The target is guanosine-3',5'-bis(diphosphate) 3'-pyrophosphohydrolase, or a domain of it: MSKKQAKMTSVAYALAANAFDGVFDRGGRPYFEHCLEVCRKLGPKASDKLKQVAILHDYLEDVQGATRDDLIDMGFSPDVVESIVRLTKVHGKDYKDPDVYEEYLQGIEDNRMACLVKMCDFRHNSDLRRLKGVTEKDMKRSFKYQEGYYRLVNVANLWGWSSEQKEM

The starting binder is a nanobody of 120 residues: ELQLVESGGGLVQAGGSLTVSCAASGRPISDRPLGWSRQAPGKERELVAGIDDDGNAAYADTVKGRFTISRDNAKNTLYLQMNSLKPEDTAMYYCAATRKIGDDYYYGYWGQGTQVTVSG

Predicted starting complex, target first:
Amino acid sequence: MSKKQAKMTSVAYALAANAFDGVFDRGGRPYFEHCLEVCRKLGPKASDKLKQVAILHDYLEDVQGATRDDLIDMGFSPDVVESIVRLTKVHGKDYKDPDVYEEYLQGIEDNRMACLVKMCDFRHNSDLRRLKGVTEKDMKRSFKYQEGYYRLVNVANLWGWSSEQKEM
Amino acid sequence: ELQLVESGGGLVQAGGSLTVSCAASGRPISDRPLGWSRQAPGKERELVAGIDDDGNAAYADTVKGRFTISRDNAKNTLYLQMNSLKPEDTAMYYCAATRKIGDDYYYGYWGQGTQVTVSG
């Protein structure tokens, strides 16, 4: 277990907490709690690298001006940054288009850390209990996320991926 | 950059009605859920009403049946009609707009608020 990676996990928490300050879900809870819950769903034996990917899974997509080189310069390892990149939707693409969404999910399926983190992300986002007042549109989104979850579960099972494995 | 400005607050008697408005500028709001929150002195901010981009509304139990949220996408404006006002409704009322973060919508744009004071 690397002390450097444990330190970078602490850096990831600080980075996400600061970057998403003032952002709240529709149930009134801070967005940062979503980051923590995705991380928690990986389980207590998840590696520091997996935790870093979970905490920062929306960082490149949703923090203005953030780049992969920024994360490298901060000391995050290339495999962590690559997994975050695969989780990042490209600006200007329409992810309601089934072909665009399929390509996005395929990029995630090819990467262990991205796949495991996205499974947890789908689980949390599909939890209707976190909302005040559930609409029919919320229910349809939850169904889509459950479909995504089980798709990735099948991929992880096929390759024997689990959160308890070490990164190479 | 999306900016939100509330207006229409003021002093009103208990049992009265008031509409507050939120004008958005810089970007359209038509593609996103919107909401109203409020904060009374010494209390935590609470979400009181939300409306999605299809017009479906949800309300906190404390205001359900008395408040109506609506949106006018052509005017880039959000409204909160408040009826049967009570002294407990006295608060600073804040307009909020969401942005998409990852796979979900989160309130990330806030106005500076408009004061509603209910006397009696």

The site combines a partly hydrophobic patch (target Phe20, Val23, Phe24 and Tyr31), the acidic Asp58 and Asp62, and many basic residues, including Arg26, Lys89, Lys118, Lys137 and Arg141. The nanobody meets it with CDR3, CDR2 and some framework residues. Numbering runs sequentially along each chain and follows no antibody scheme.

Every structure here is predicted, and every binding outcome is inferred from those predictions rather than measured. Each variant is compared with the parent sequence, meaning the best design up to that point.

## Asp104Tyr and Tyr106Ile

With Asp104Tyr and Tyr106Ile in CDR3, the variant ranks far lower than the starting sequence. Binder Asp104 originally forms salt bridges with target Arg26, Arg130 and Arg141, while Tyr106 lies against target Val23, Phe24, Asp25 and Tyr31. The variant cannot be placed reliably on the target. Losing the charge, the aromatic ring at 106, or both could be responsible.

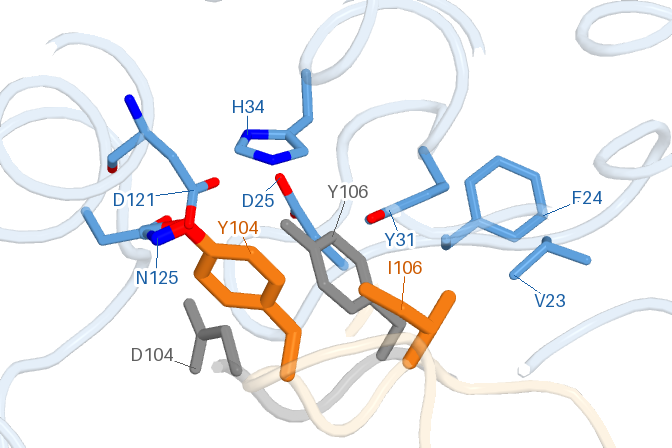
Asp104Tyr and Tyr106Ile, with old side chains in gray, new ones in orange, and target residues including Phe24, Tyr31 and Asn125 in blue. Each close-up shows one of several predicted models, with close polar atoms joined by dashes; the text follows the consensus of the predictions, so the two can differ.

## Tyr107Phe and Gly108Ala

Pairing Tyr107Phe with Gly108Ala leaves computed binding about level, and the parent sequence stays. Binder Phe107 keeps the main-chain hydrogen bond to target Phe24 and the contact with Arg26, so the hydroxyl seems dispensable. Ala108 only grazes target Gly22 and Val23. Elsewhere, binder Leu47 loses its packing with target Arg26 and Gly28, as does binder Asn56 with target Thr135.

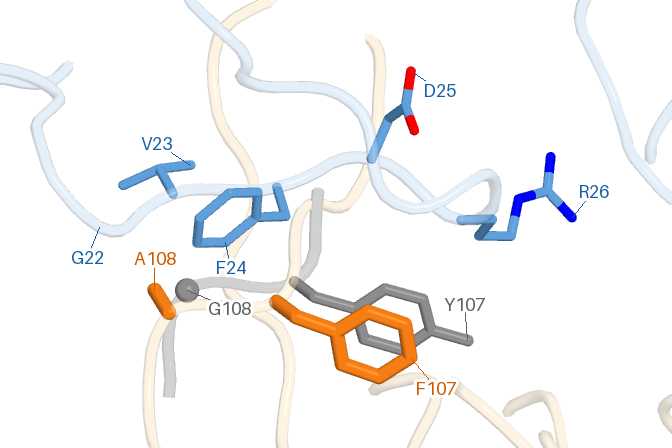
Tyr107Phe and Gly108Ala beside the target stretch from Gly22 to Arg26.

## Gly102Ile

Predicted affinity falls steeply with Gly102Ile. In the parent sequence, the backbone of this CDR3 glycine hydrogen-bonds to target Asp62, but the variant yields no trustworthy complex. A branched side chain may not fit here, or the loop may need a conformation that only glycine adopts easily.

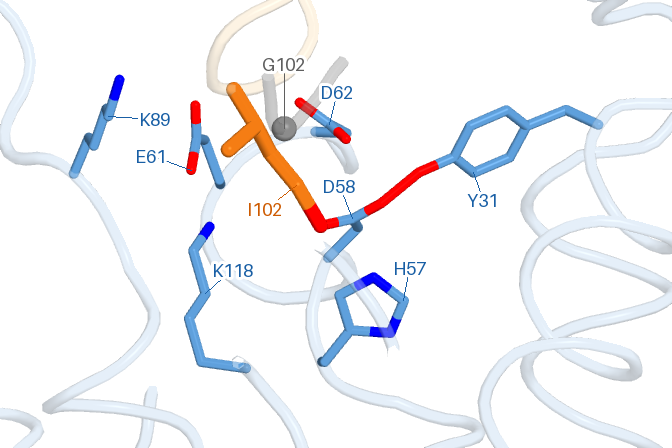
Gly102Ile among target residues including Asp58, Glu61 and Asp62.

## Ile101Leu

The Ile101Leu variant ranks far worse. Binder Ile101 nestles against target Phe20, Val23, Tyr31, Asp58 and Asp62, whereas the binding mode with leucine is uncertain. The two side chains share size and hydrophobicity, which suggests that the position of the branch matters, either for packing or for loop shape.

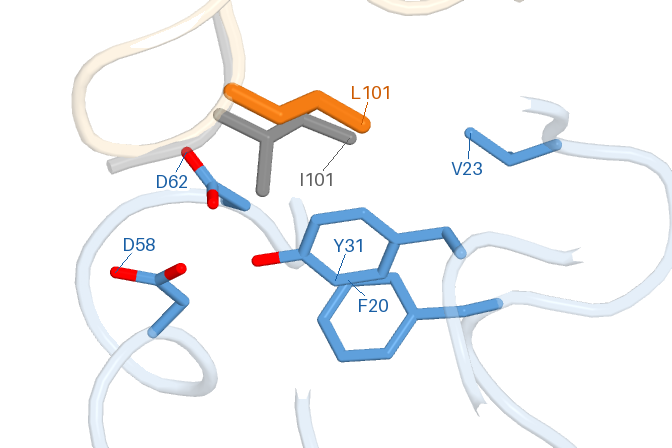
Ile101Leu with target Phe20, Val23, Tyr31, Asp58 and Asp62.

## Asp103Thr

Asp103Thr underperforms in silico. This CDR3 aspartate forms salt bridges with target Lys89 and Lys118, although it also sits near the like-charged Asp121. Threonine keeps the packing and backbone hydrogen bond with target Tyr145 and adds a hydrogen bond to Asn125, but gives up the salt bridges. These appear to be worth more than the new bond and the relief from repulsion.

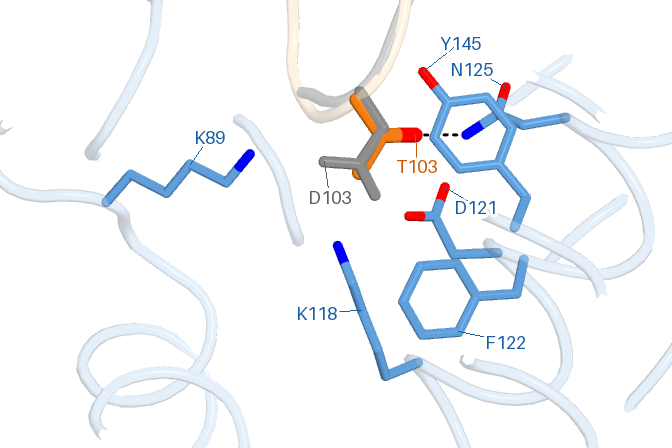
Asp103Thr amid target Lys89, Lys118, Asp121, Asn125 and Tyr145.

## Asp54Trp and Tyr105Gln

Computed binding goes down when Asp54Trp accompanies Tyr105Gln. In the parent sequence, CDR2 Asp54 pairs with target Lys137, and CDR3 Tyr105 just brushes target Arg26. Tryptophan cannot form that salt bridge, a plausible cost, but the variant has no dependable modelled complex and the two edits cannot be separated.

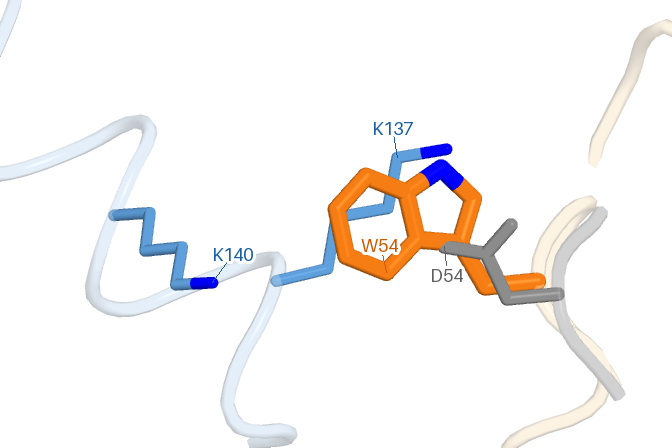
Asp54Trp near target Lys137 and Lys140, with the variant laid onto the parent's pose.

## Asp104Glu

Asp104Glu ranks higher and becomes the parent sequence. Glutamate preserves the salt bridges to target Arg26, Arg130 and Arg141, and now also rests against Asn125 and Tyr145, hydrogen-bonding to the latter. Its extra methylene probably lets the same negative charge reach further into the site.

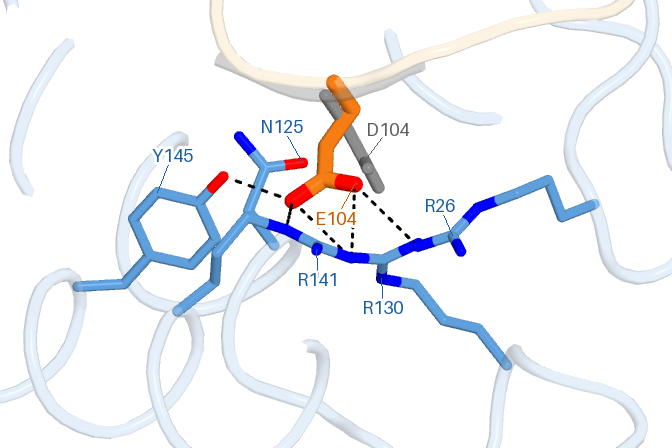
Asp104Glu with target Arg26, Asn125, Arg130, Arg141 and Tyr145.

## Ile101Tyr

Against the new parent sequence, Ile101Tyr ranks lower. Tyrosine still meets target Phe20, Val23, Tyr31 and Asp62, but no longer Asp58, and binder Arg99 loses its hydrogen bond to the target Asp62 backbone. Taken with the leucine result, this suggests that the pocket suits isoleucine's particular shape.

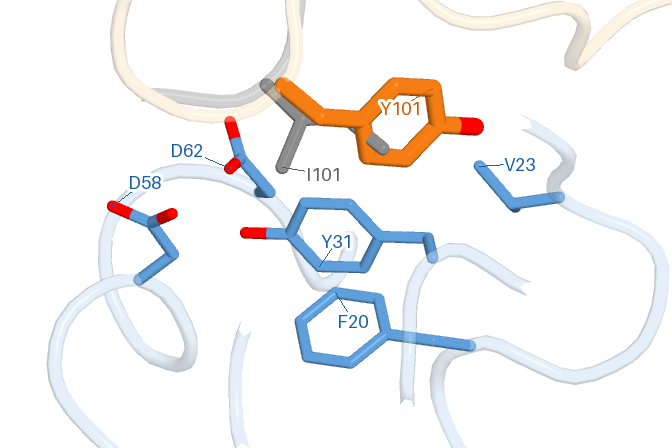
Ile101Tyr beside target Phe20, Val23, Tyr31, Asp58 and Asp62.

## Tyr106Lys

Tyr106Lys sends computed binding sharply down. The binder's tyrosine covers target Val23, Phe24, Asp25 and Tyr31, and with lysine no convincing arrangement of the two proteins emerges. A flexible, charged chain is probably a poor substitute for a broad ring on this surface.

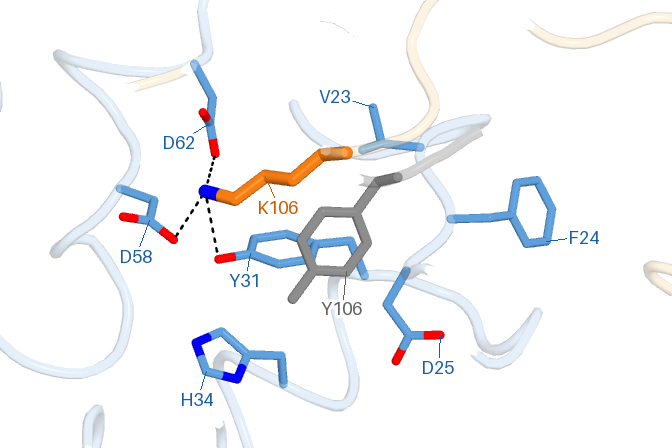
Tyr106Lys with target residues including Val23, Phe24, Asp25 and Tyr31.

## Asp53Glu

Predicted affinity is essentially unchanged by Asp53Glu, which is not carried forward. Either acid at this CDR2 position forms a salt bridge with target Lys137. Unlike at binder position 104, the added length brings no new contact.

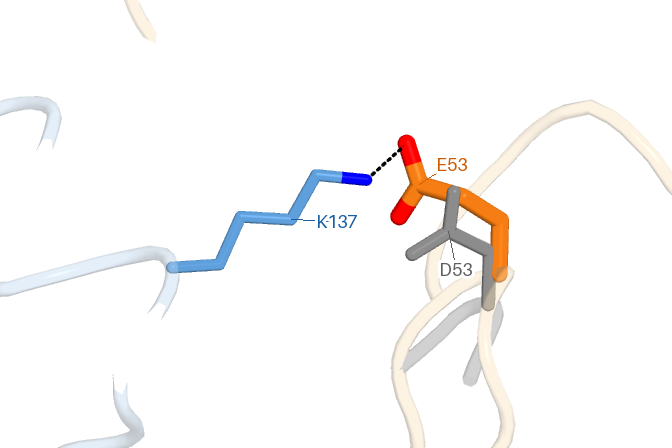
Asp53Glu next to target Lys137.

## Gly102Lys

Gly102Lys underperforms by a wide margin in silico. The parent's backbone hydrogen bond to target Asp62 cannot be assessed in the variant, whose placement is unreliable. Lysine might seem a match for the nearby target acids, yet it fares as isoleucine does, pointing to a need for glycine's small size or flexibility.

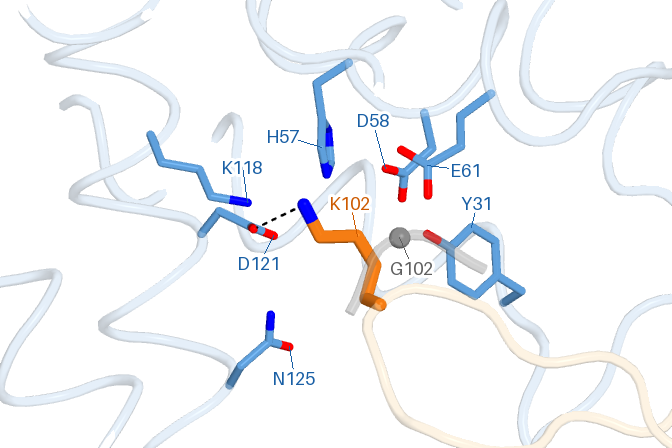
Gly102Lys among target residues including Asp58, Glu61 and Asp121.

## Pro33Val and Gly108Ala

Together, Pro33Val and Gly108Ala outperform the parent sequence in silico, and both are kept. CDR1 residue 33 only skims target Arg26 before and after, while Ala108 adds a faint touch on target Val23 to that on Gly22. These contacts do not explain the gain. Gly108Ala also appears in the earlier neutral pair, but with a different partner and background, so neither edit can claim the credit.

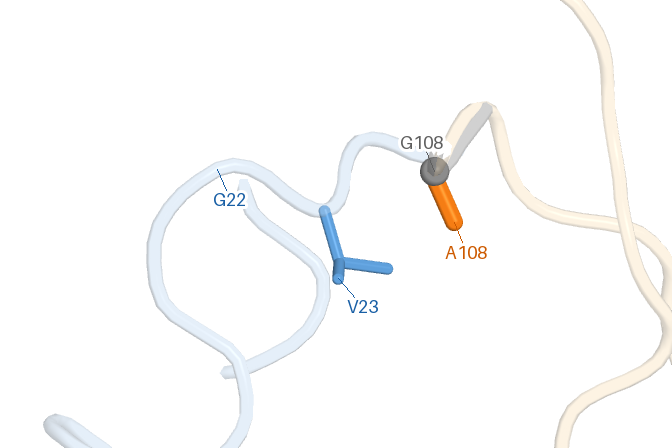
Gly108Ala alongside target Gly22 and Val23.

## Asn56Asp and Tyr105Arg

The variant carrying Asn56Asp and Tyr105Arg ranks far worse. In the parent sequence both positions are peripheral, with CDR2 Asn56 lightly touching target Thr135 and Tyr105 grazing target Arg26. The variant gives no credible complex. Arginine may be repelled by the basic site, though this pair does not isolate that effect.

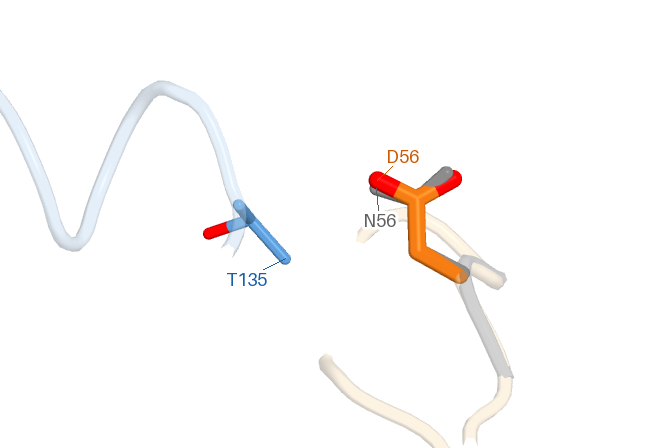
Asn56Asp near target Thr135, with the variant superimposed on the parent's pose.

## Tyr105Asp

Predicted affinity rises with Tyr105Asp, which joins the parent sequence. Like tyrosine, aspartate makes only marginal contact with target Arg26. Elsewhere, binder Asn56 settles against target Thr135, and binder Lys100 is no longer close to the like-charged target Lys89. These shifts may contribute, as may longer-range attraction to the basic site, since Asp105 forms no salt bridge itself.

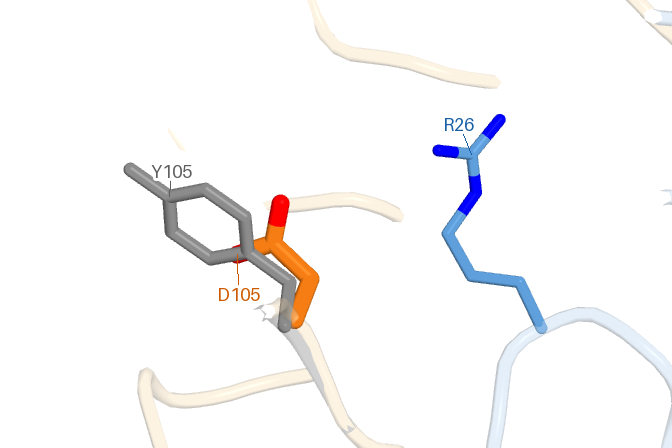
Tyr105Asp beside target Arg26.

## Asn56Thr and Tyr106His

Combining Asn56Thr with Tyr106His makes predicted affinity fall a long way. The parent sequence sets Asn56 against target Thr135 and Tyr106 against the target patch around Phe24 and Tyr31, while the variant's contacts are too uncertain to read. A cost from the smaller, more polar histidine would fit the lysine result at 106, but Asn56Thr may share the blame.

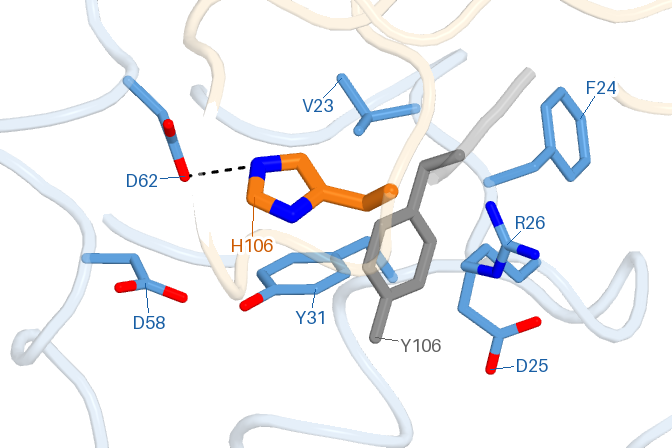
Tyr106His with target residues including Val23, Phe24, Asp25 and Tyr31.

## Glu104Asn

Glu104Asn ranks much lower. In the current parent sequence, Glu104 forms a salt bridge with target Arg141, contacts Asn125 and Tyr145, and hydrogen-bonds to Tyr145. No reliable complex is predicted with asparagine. Being shorter and neutral, it probably sacrifices both reach and charge pairing.

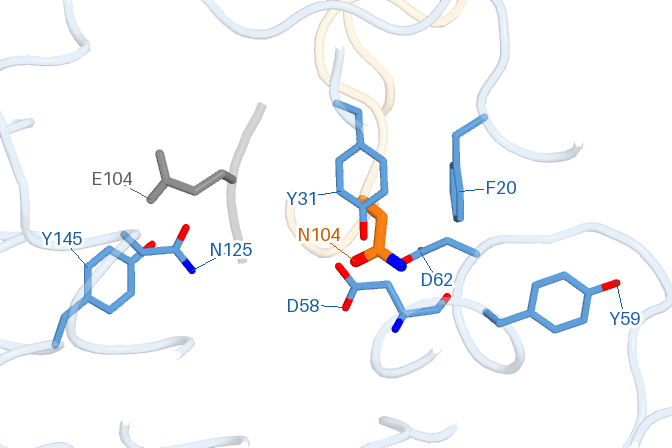
Glu104Asn laid onto the parent's pose, with target residues including Asp62, Asn125 and Tyr145.

## Asp105Arg

With Asp105Arg, computed binding goes down heavily. Binder Asp105 scarcely contacts target Arg26, yet reversing its charge leaves the nanobody without a well-defined placement. Repulsion from the target's arginines is a reasonable inference, consistent with aspartate ranking above neutral tyrosine here. Arg105 alone could therefore account for the earlier drop alongside Asn56Asp.

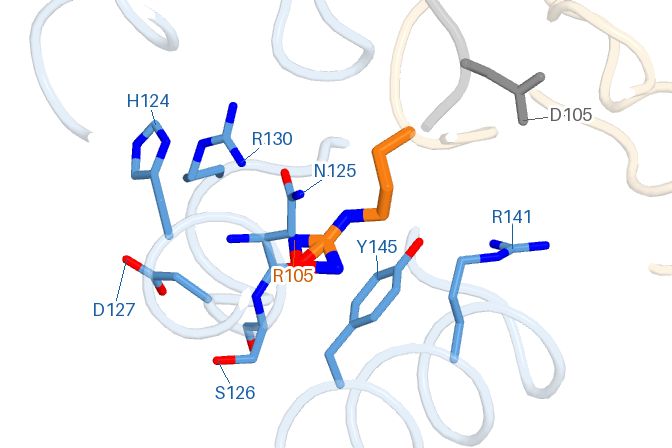
Asp105Arg among target residues including Asp127, Arg130 and Arg141.

## What the target favors

The best design overall is the Tyr105Asp variant, which also carries Pro33Val, Asp104Glu and Gly108Ala. It ranks far higher than the start, and its interface is predicted with confidence.

Its sequence is: ELQLVESGGGLVQAGGSLTVSCAASGRPISDRVLGWSRQAPGKERELVAGIDDDGNAAYADTVKGRFTISRDNAKNTLYLQMNSLKPEDTAMYYCAATRKIGDEDYYAYWGQGTQVTVSG

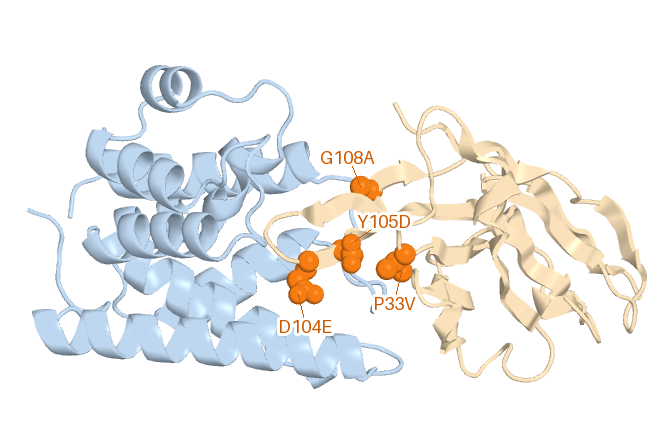
The whole final complex, with the target in pale blue, the binder in pale orange, and side chains that differ from the start as orange spheres.

The predictions favor an interface carried by CDR3. One part depends on shape: isoleucine at 101 against target Phe20, Val23 and Tyr31, glycine at 102 with its backbone bonded to target Asp62, and tyrosine at 106 across target Val23 to Asp25 and Tyr31. Binder Tyr107 and framework Trp110 add packing around target Phe24.

The other part favors negative charge: aspartate at 103 for target Lys89 and Lys118, glutamate at 104 to reach target Arg141 and Tyr145, and aspartate at the peripheral position 105. In CDR2, acids at 53 and 54 pair with target Lys137, and either length serves at 53. Binder Val33 and Ala108 are favored as a pair, for reasons that remain unclear.

The predictions disfavor bulk at binder position 102, neutralizing 103 or 104, and positive charge at 105 or 106. At 101, even the conservative exchange of isoleucine for leucine carries a large cost in predicted affinity.